The binder covered a patch of a bacterial SUF system Fe-S cluster assembly protein where an exposed strand edge lies beside a helix bearing several acidic side chains. In the starting design, a 71-residue minibinder, the first strand paired with that edge, while residues from the binder's helices rested against the target's helix and a neighboring loop.

Target sequence: MTDSPEPLEGAPLIAPSTTDHPLYDKVTEACRTVYDPEIPVNIYDLGLIYTVDISEENDVKIMMTLTAPGCPVAGDMPGWVAEAVEPLDGVKTVDVQLTWEPPWGMDMMSDEARLELGFM

Starting binder: SSYRITYPARYRGYGYYIVIIVRRDEYGYYSYEMEIYDENGNYIDSVEVDKDEAYNPYLAYRRMVEILERR

Computed backbone of the complex, before any changes:
Amino acid sequence: MTDSPEPLEGAPLIAPSTTDHPLYDKVTEACRTVYDPEIPVNIYDLGLIYTVDISEENDVKIMMTLTAPGCPVAGDMPGWVAEAVEPLDGVKTVDVQLTWEPPWGMDMMSDEARLELGFM
Amino acid sequence: SSYRITYPARYRGYGYYIVIIVRRDEYGYYSYEMEIYDENGNYIDSVEVDKDEAYNPYLAYRRMVEILERR
Repeated sequence: MTDSPEPLEGAPLIAPSTTDHPLYDKVTEACRTVYDPEIPVNIYDLGLIYTVDISEENDVKIMMTLTAPGCPVAGDMPGWVAEAVEPLDGVKTVDVQLTWEPPWGMDMMSDEARLELGFM
Repeated sequence: SSYRITYPARYRGYGYYIVIIVRRDEYGYYSYEMEIYDENGNYIDSVEVDKDEAYNPYLAYRRMVEILERR
């Protein structure tokens, strides 16, 4: 059971995140530049970013998953996220953590992503 | 500059974390270090790895297993 409300649209974070931090919008915009190699949607709208935690010292910790375990190209995505976020002005450190829990599902996509892919 | 990528791992019934430390030197060359922790956060070992082992969680896992089996 989570302590925070589920995001409504376009931001499918599933656990507490530091959404009021000044860097939050920059970091999530950087995540939107990263695309899944098999599904033509950015990984933030796809729901692959589970949490964005940014400390008062501007240390960024991102928990994320992949759409399918065992897809060899998808394994590169945590590195792509780290490369997108690390050069952002104001960011001090970046730690991107891959997790398999909870497993990703199509219900984690934003409504906009589902519409774009023809699922609505 | 540097950043970290963490992969979860399980081997022979035990949990581990593989932490990749990516560093870029003054000439723009990258280097990669793998640190291995158990599920309680205890440091086990570290080694230099190549780019494929750093960014591919399955290759990182294989390298972790090699290290653990040599201990």

Nothing here was measured; every structure and effect was predicted. Each mutant was made from the best binder so far, the parent sequence, and compared with it.

## Tyr3Phe + Ile5Gln

Tyr3Phe + Ile5Gln was a large predicted loss for binding. On the binder's first strand, Tyr3 had lain against the target's Ala82, Glu83, Glu86 and Val94 and hydrogen-bonded to Glu83, while Ile5 met target Pro78. The mutant could not be placed reliably. Losing the hydroxyl, putting a polar amide in a greasy spot, or both could be responsible.

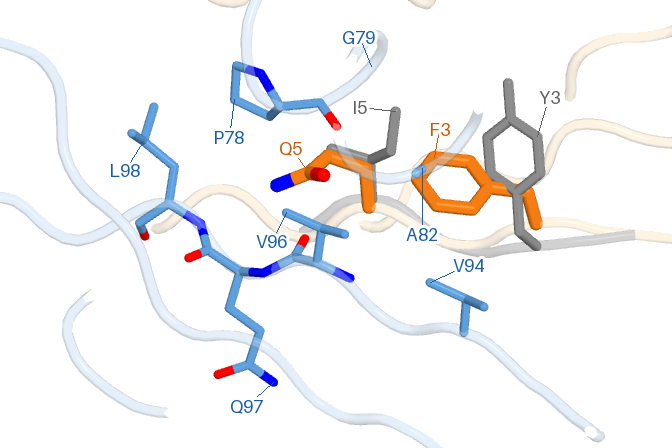
Tyr3Phe + Ile5Gln laid onto the parent's pose, with old side chains gray, new ones orange and target residues, including Pro78, Ala82 and Val94, blue. Here and below, any dashes link polar atoms that lie close in one sampled model; the description keeps to bonds found in a majority of the models.

## Tyr55Glu

Our model estimated that Tyr55Glu diminished binding. The tyrosine, in the binder's first helix, had rested on target Gly79. Glutamate brought a negative charge close to the target's Asp76 and Glu83, which probably repelled it.

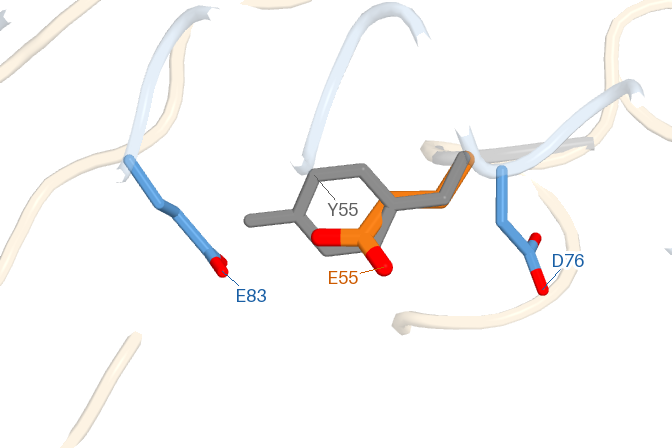
Tyr55Glu near target Asp76 and Glu83, with the parent laid onto the new pose.

## Ile5Val

With Ile5Val, the hold on the target was expected to weaken sharply. Isoleucine had touched target Pro78, and with valine no dependable pose emerged. Valine is just one carbon smaller, so this spot seems to require reach as well as hydrophobicity.

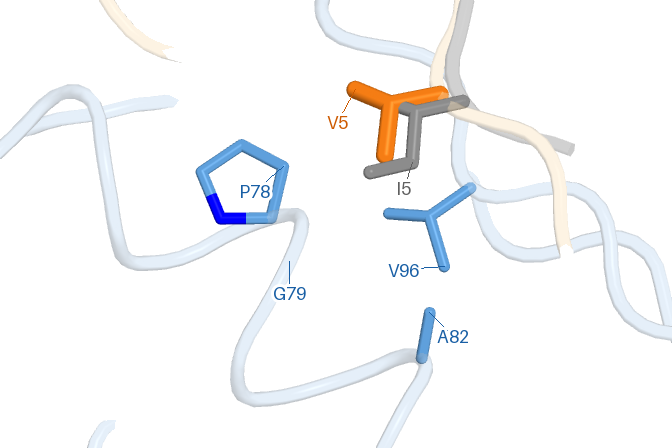
Ile5Val beside target Pro78, Gly79, Ala82 and Val96.

## Ser2Ala

Ser2Ala was predicted to be binding-neutral. At the start of the binder's first strand, serine and alanine both only grazed target Glu86, suggesting that the hydroxyl contributed little.

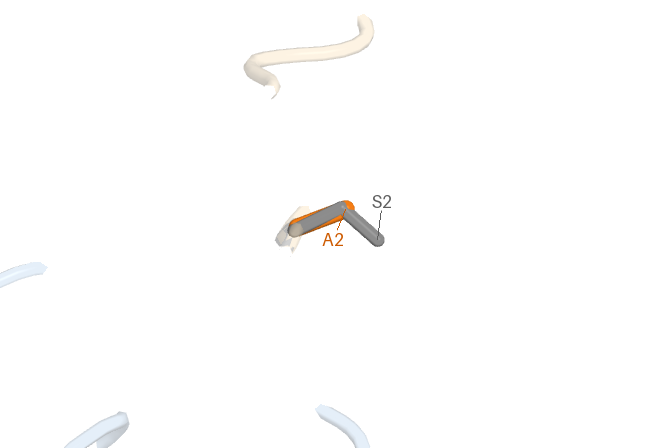
Ser2Ala, with no target residue close enough to draw.

## Arg4Glu

Our model estimated that Arg4Glu greatly diminished binding. The arginine had made backbone hydrogen bonds to the target's Val94 and Val96 and lain against its Asp95; the mutant had no convincing pose. Glutamate can make the same backbone bonds, so repulsion from Asp95 is the likelier cause.

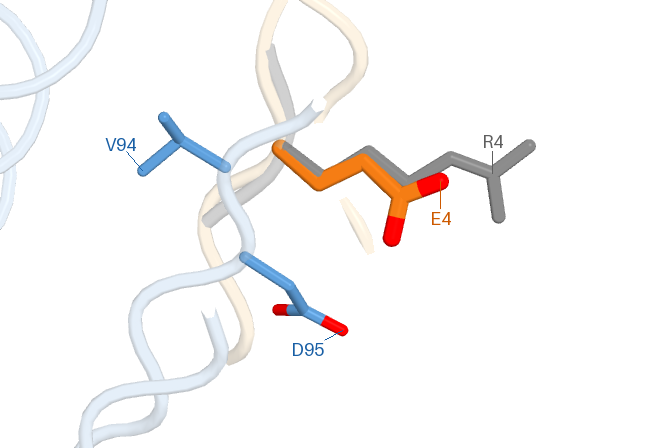
Arg4Glu laid onto the parent's pose, beside target Val94 and Asp95.

## Tyr3Trp + Tyr58Phe

When Tyr3Trp + Tyr58Phe was applied, predicted binding weakened severely. Binder Tyr3 had nestled against the target's helix, and Tyr58, in the binder's second helix, had hydrogen-bonded to the backbone of target Gly70. The mutant's placement was uncertain, and the effect of tryptophan's bulk could not be separated from that of either lost hydroxyl.

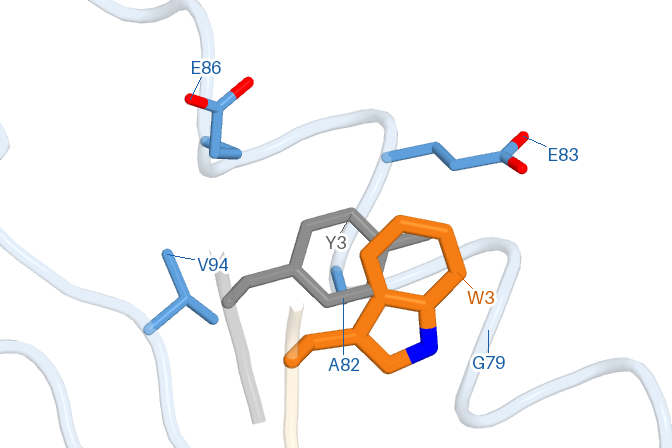
Tyr3Trp among target Ala82, Glu83, Glu86 and Val94.

## Tyr30Asp

Tyr30Asp was a computed loss for binding. The tyrosine, on the binder's third strand, had brushed target Glu83. Aspartate made no lasting contact, although binder Tyr55 gained a hydrogen bond to that glutamate. Extra negative charge probably suited this acidic surface poorly.

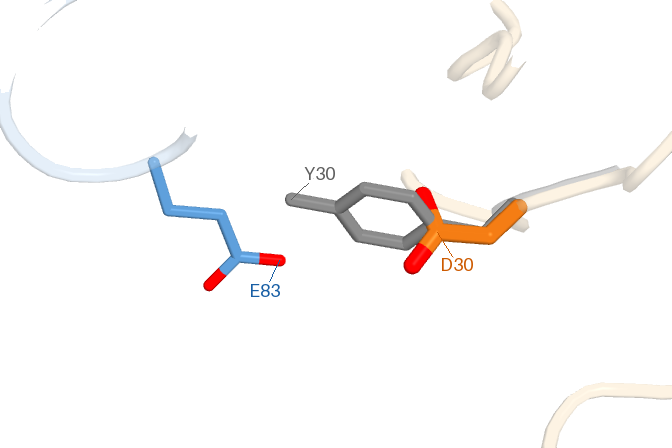
Tyr30Asp near target Glu83.

## Ala9Phe + Tyr30Lys

Our model estimated that Ala9Phe + Tyr30Lys boosted binding greatly, and this mutant became the parent sequence. Where alanine had made no stable contact from the first strand, phenylalanine reached the target's Pro5 and Trp100, rings well suited to an aromatic partner. The new lysine formed a salt bridge with target Glu83. Binder Pro8 also gained contacts with target Leu8 and Trp100, including a backbone hydrogen bond to the latter. Either mutation, or both, could account for the gain.

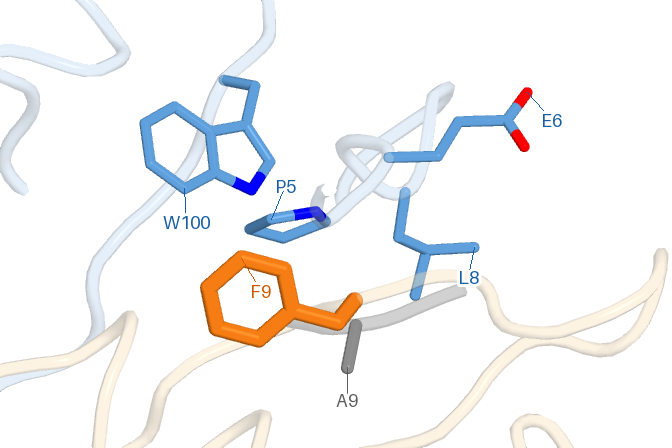
Ala9Phe near target Pro5, Leu8 and Trp100, with the previous binder laid onto the new pose.

## Arg24Lys + Lys30Met

With Arg24Lys + Lys30Met, contact with the target was expected to weaken. The binder's Arg24, on its second strand, and Lys30 had both formed salt bridges with target Glu83. Both bridges vanished, plausibly because lysine lacks arginine's reach and methionine, which merely skimmed the glutamate, has no charge.

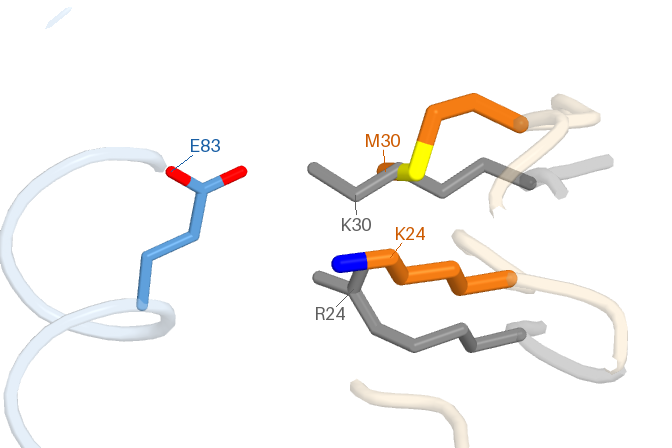
Arg24Lys + Lys30Met around target Glu83.

## Pro8Tyr + Tyr61Arg

Pro8Tyr + Tyr61Arg was a heavy loss for modelled binding. The proline had engaged target Leu8, Leu98 and Trp100, and the tyrosine, in the second helix, had covered target Ser4 and Pro5. Neither replacement held a contact. Other interactions also went, including the backbone hydrogen bond between binder Arg10 and target Glu6.

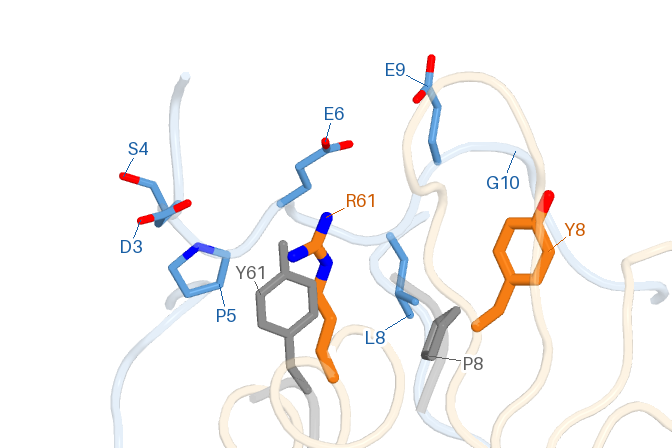
Pro8Tyr + Tyr61Arg beside target Ser4, Pro5, Glu6 and Leu8.

## Phe9Ser

Our model estimated that Phe9Ser sharply diminished binding. Small, polar serine lost the ring's contacts with target Pro5 and Trp100, and binder Pro8 let go of target Leu8 and Trp100. The phenylalanine therefore seemed both to anchor this end of the strand and to position its neighbor.

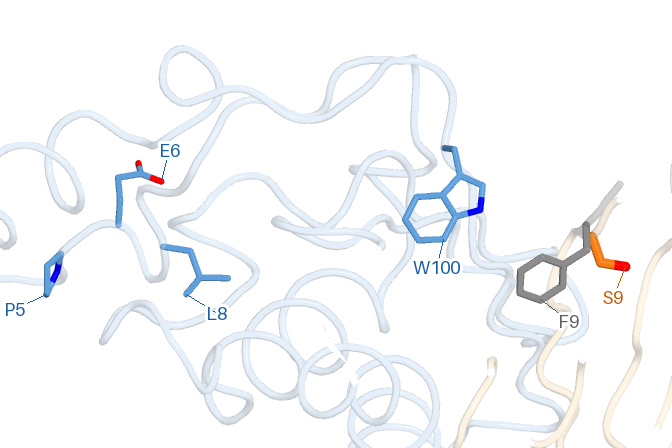
Phe9Ser near target Pro5, Leu8 and Trp100.

## Asp50Ser

After Asp50Ser, binding was expected to persist essentially unchanged. Neither side chain at this binder loop position engaged the target consistently, so the charge was probably too peripheral to matter.

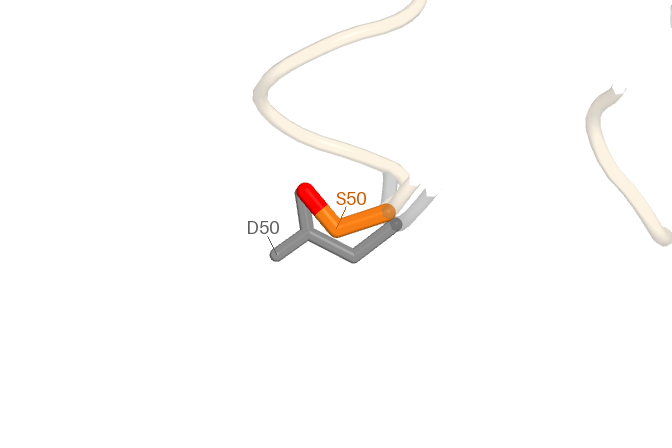
Asp50Ser, with no target residue near enough to show.

## Tyr61Ile

Tyr61Ile was a large predicted loss for binding. Isoleucine did not keep the tyrosine's contacts with target Ser4 and Pro5, perhaps because it is shorter and lacks a flat face. Binder Tyr3 also lost touch with target Glu86, and binder Pro8 stopped packing against target Leu8 and Trp100.

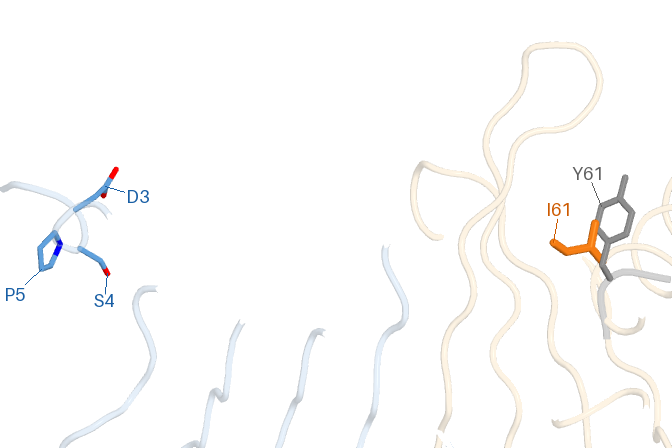
Tyr61Ile beside target Asp3, Ser4 and Pro5.

## Ser1Gly

Our model estimated that Ser1Gly did not appreciably change binding. The binder's first residue gave up a hydrogen bond to target Glu86. Contacts from binder Pro8, Phe9 and Arg10 to target Leu8, Pro5 and Glu6, respectively, also disappeared, suggesting that these were dispensable.

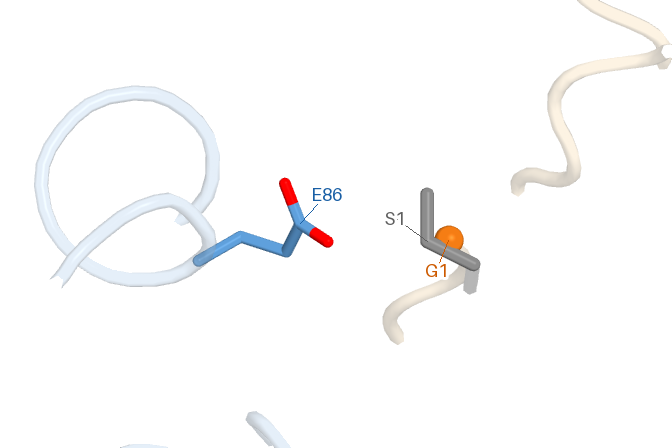
Ser1Gly near target Glu86.

## Ser2Lys + Tyr61Thr

When Ser2Lys + Tyr61Thr was applied, computed binding weakened drastically. The serine had made no regular contact, whereas the tyrosine had lain over target Ser4 and Pro5. No trustworthy pose remained. The Tyr61Ile result points to the missing ring, though the lysine may have contributed.

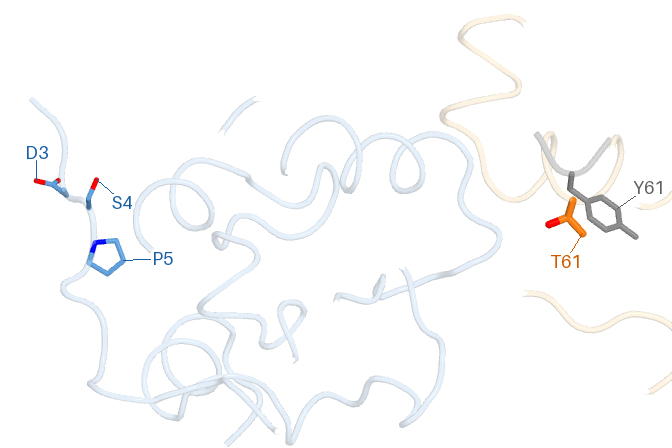
Tyr61Thr beside target Asp3, Ser4 and Pro5.

## Ser2Gly

Ser2Gly was a predicted gain for binding and was carried into the parent sequence. Serine had made no stable contact and glycine only brushed target Glu86, but binder Arg24 gained a salt bridge to that glutamate. Glycine's flexibility or lack of a side chain may have allowed this, which would fit alanine's neutral result in the earlier parent.

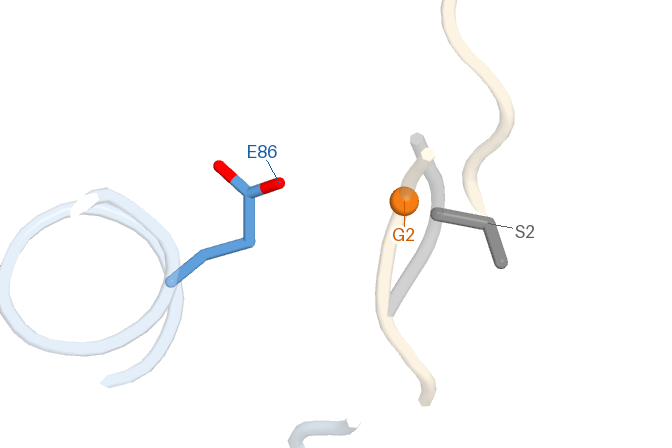
Ser2Gly near target Glu86.

## Arg10Ser

Our model estimated that Arg10Ser left binding about the same, and the parent sequence was kept. This first-strand arginine had touched target Glu6 and Leu8, with a backbone hydrogen bond to Glu6. Serine kept none of this. Binder Pro8 and Tyr17 also lost target Leu8, and binder Phe9 lost target Pro5. The contacts alone do not explain so small an effect.

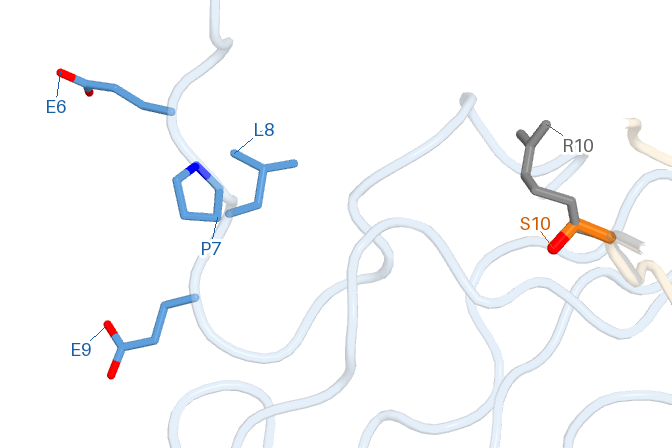
Arg10Ser beside target Glu6, Pro7, Leu8 and Glu9.

## Pro8Ala

With Pro8Ala, the grip on the target was expected to weaken greatly. Alanine still touched target Leu8 but lost target Leu98 and Trp100, along with the backbone hydrogen bond. A new contact between binder Pro57 and target Leu98 did not compensate. Proline's ring probably both filled the space and held the backbone in position.

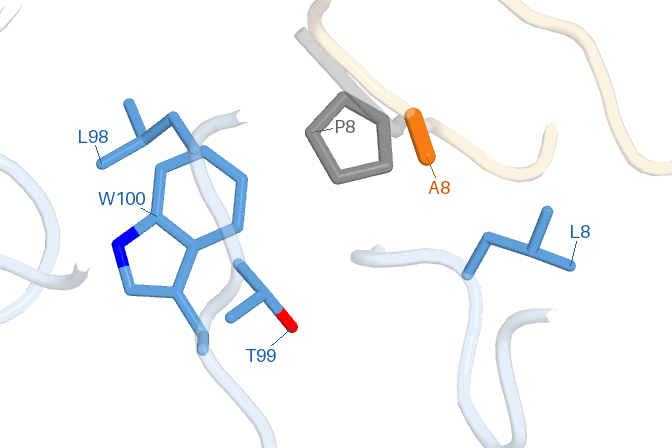
Pro8Ala among target Leu8, Leu98, Thr99 and Trp100.

## What this target wants

The best design carried Ser2Gly + Ala9Phe + Tyr30Lys. It had a confidently modelled interface and was predicted to bind far better than the starting binder.

Final binder: SGYRITYPFRYRGYGYYIVIIVRRDEYGYKSYEMEIYDENGNYIDSVEVDKDEAYNPYLAYRRMVEILERR

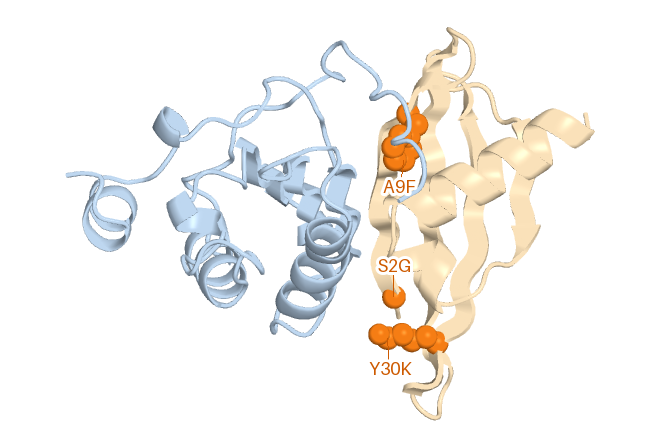
The final complex, with the target pale blue, the binder pale orange and the changes Ser2Gly, Ala9Phe and Tyr30Lys as orange spheres.

The predictions favored a binder strand paired with the target's Val94, Val96 and Leu98 and lined with closely fitting side chains. Single mutations supported isoleucine at binder position 5, against target Pro78, and proline at 8 and phenylalanine at 9, against target Trp100. They also supported tyrosine at binder position 61, over target Pro5. Smaller replacements were costly at each of these sites. The binder's Tyr3 and Tyr58 looked worth keeping too, although neither was changed alone.

Near the target's acidic residues, the predictions favored positive charge: binder Arg4 beside target Asp95, and binder Arg24 and Lys30 facing target Glu83. Glycine was preferred at binder position 2, while positions 1, 10 and 50 tolerated the substitutions tried. The changes to avoid were trimming the hydrophobic anchors, giving up the salt bridges, and placing acidic side chains at binder positions 4, 30 or 55.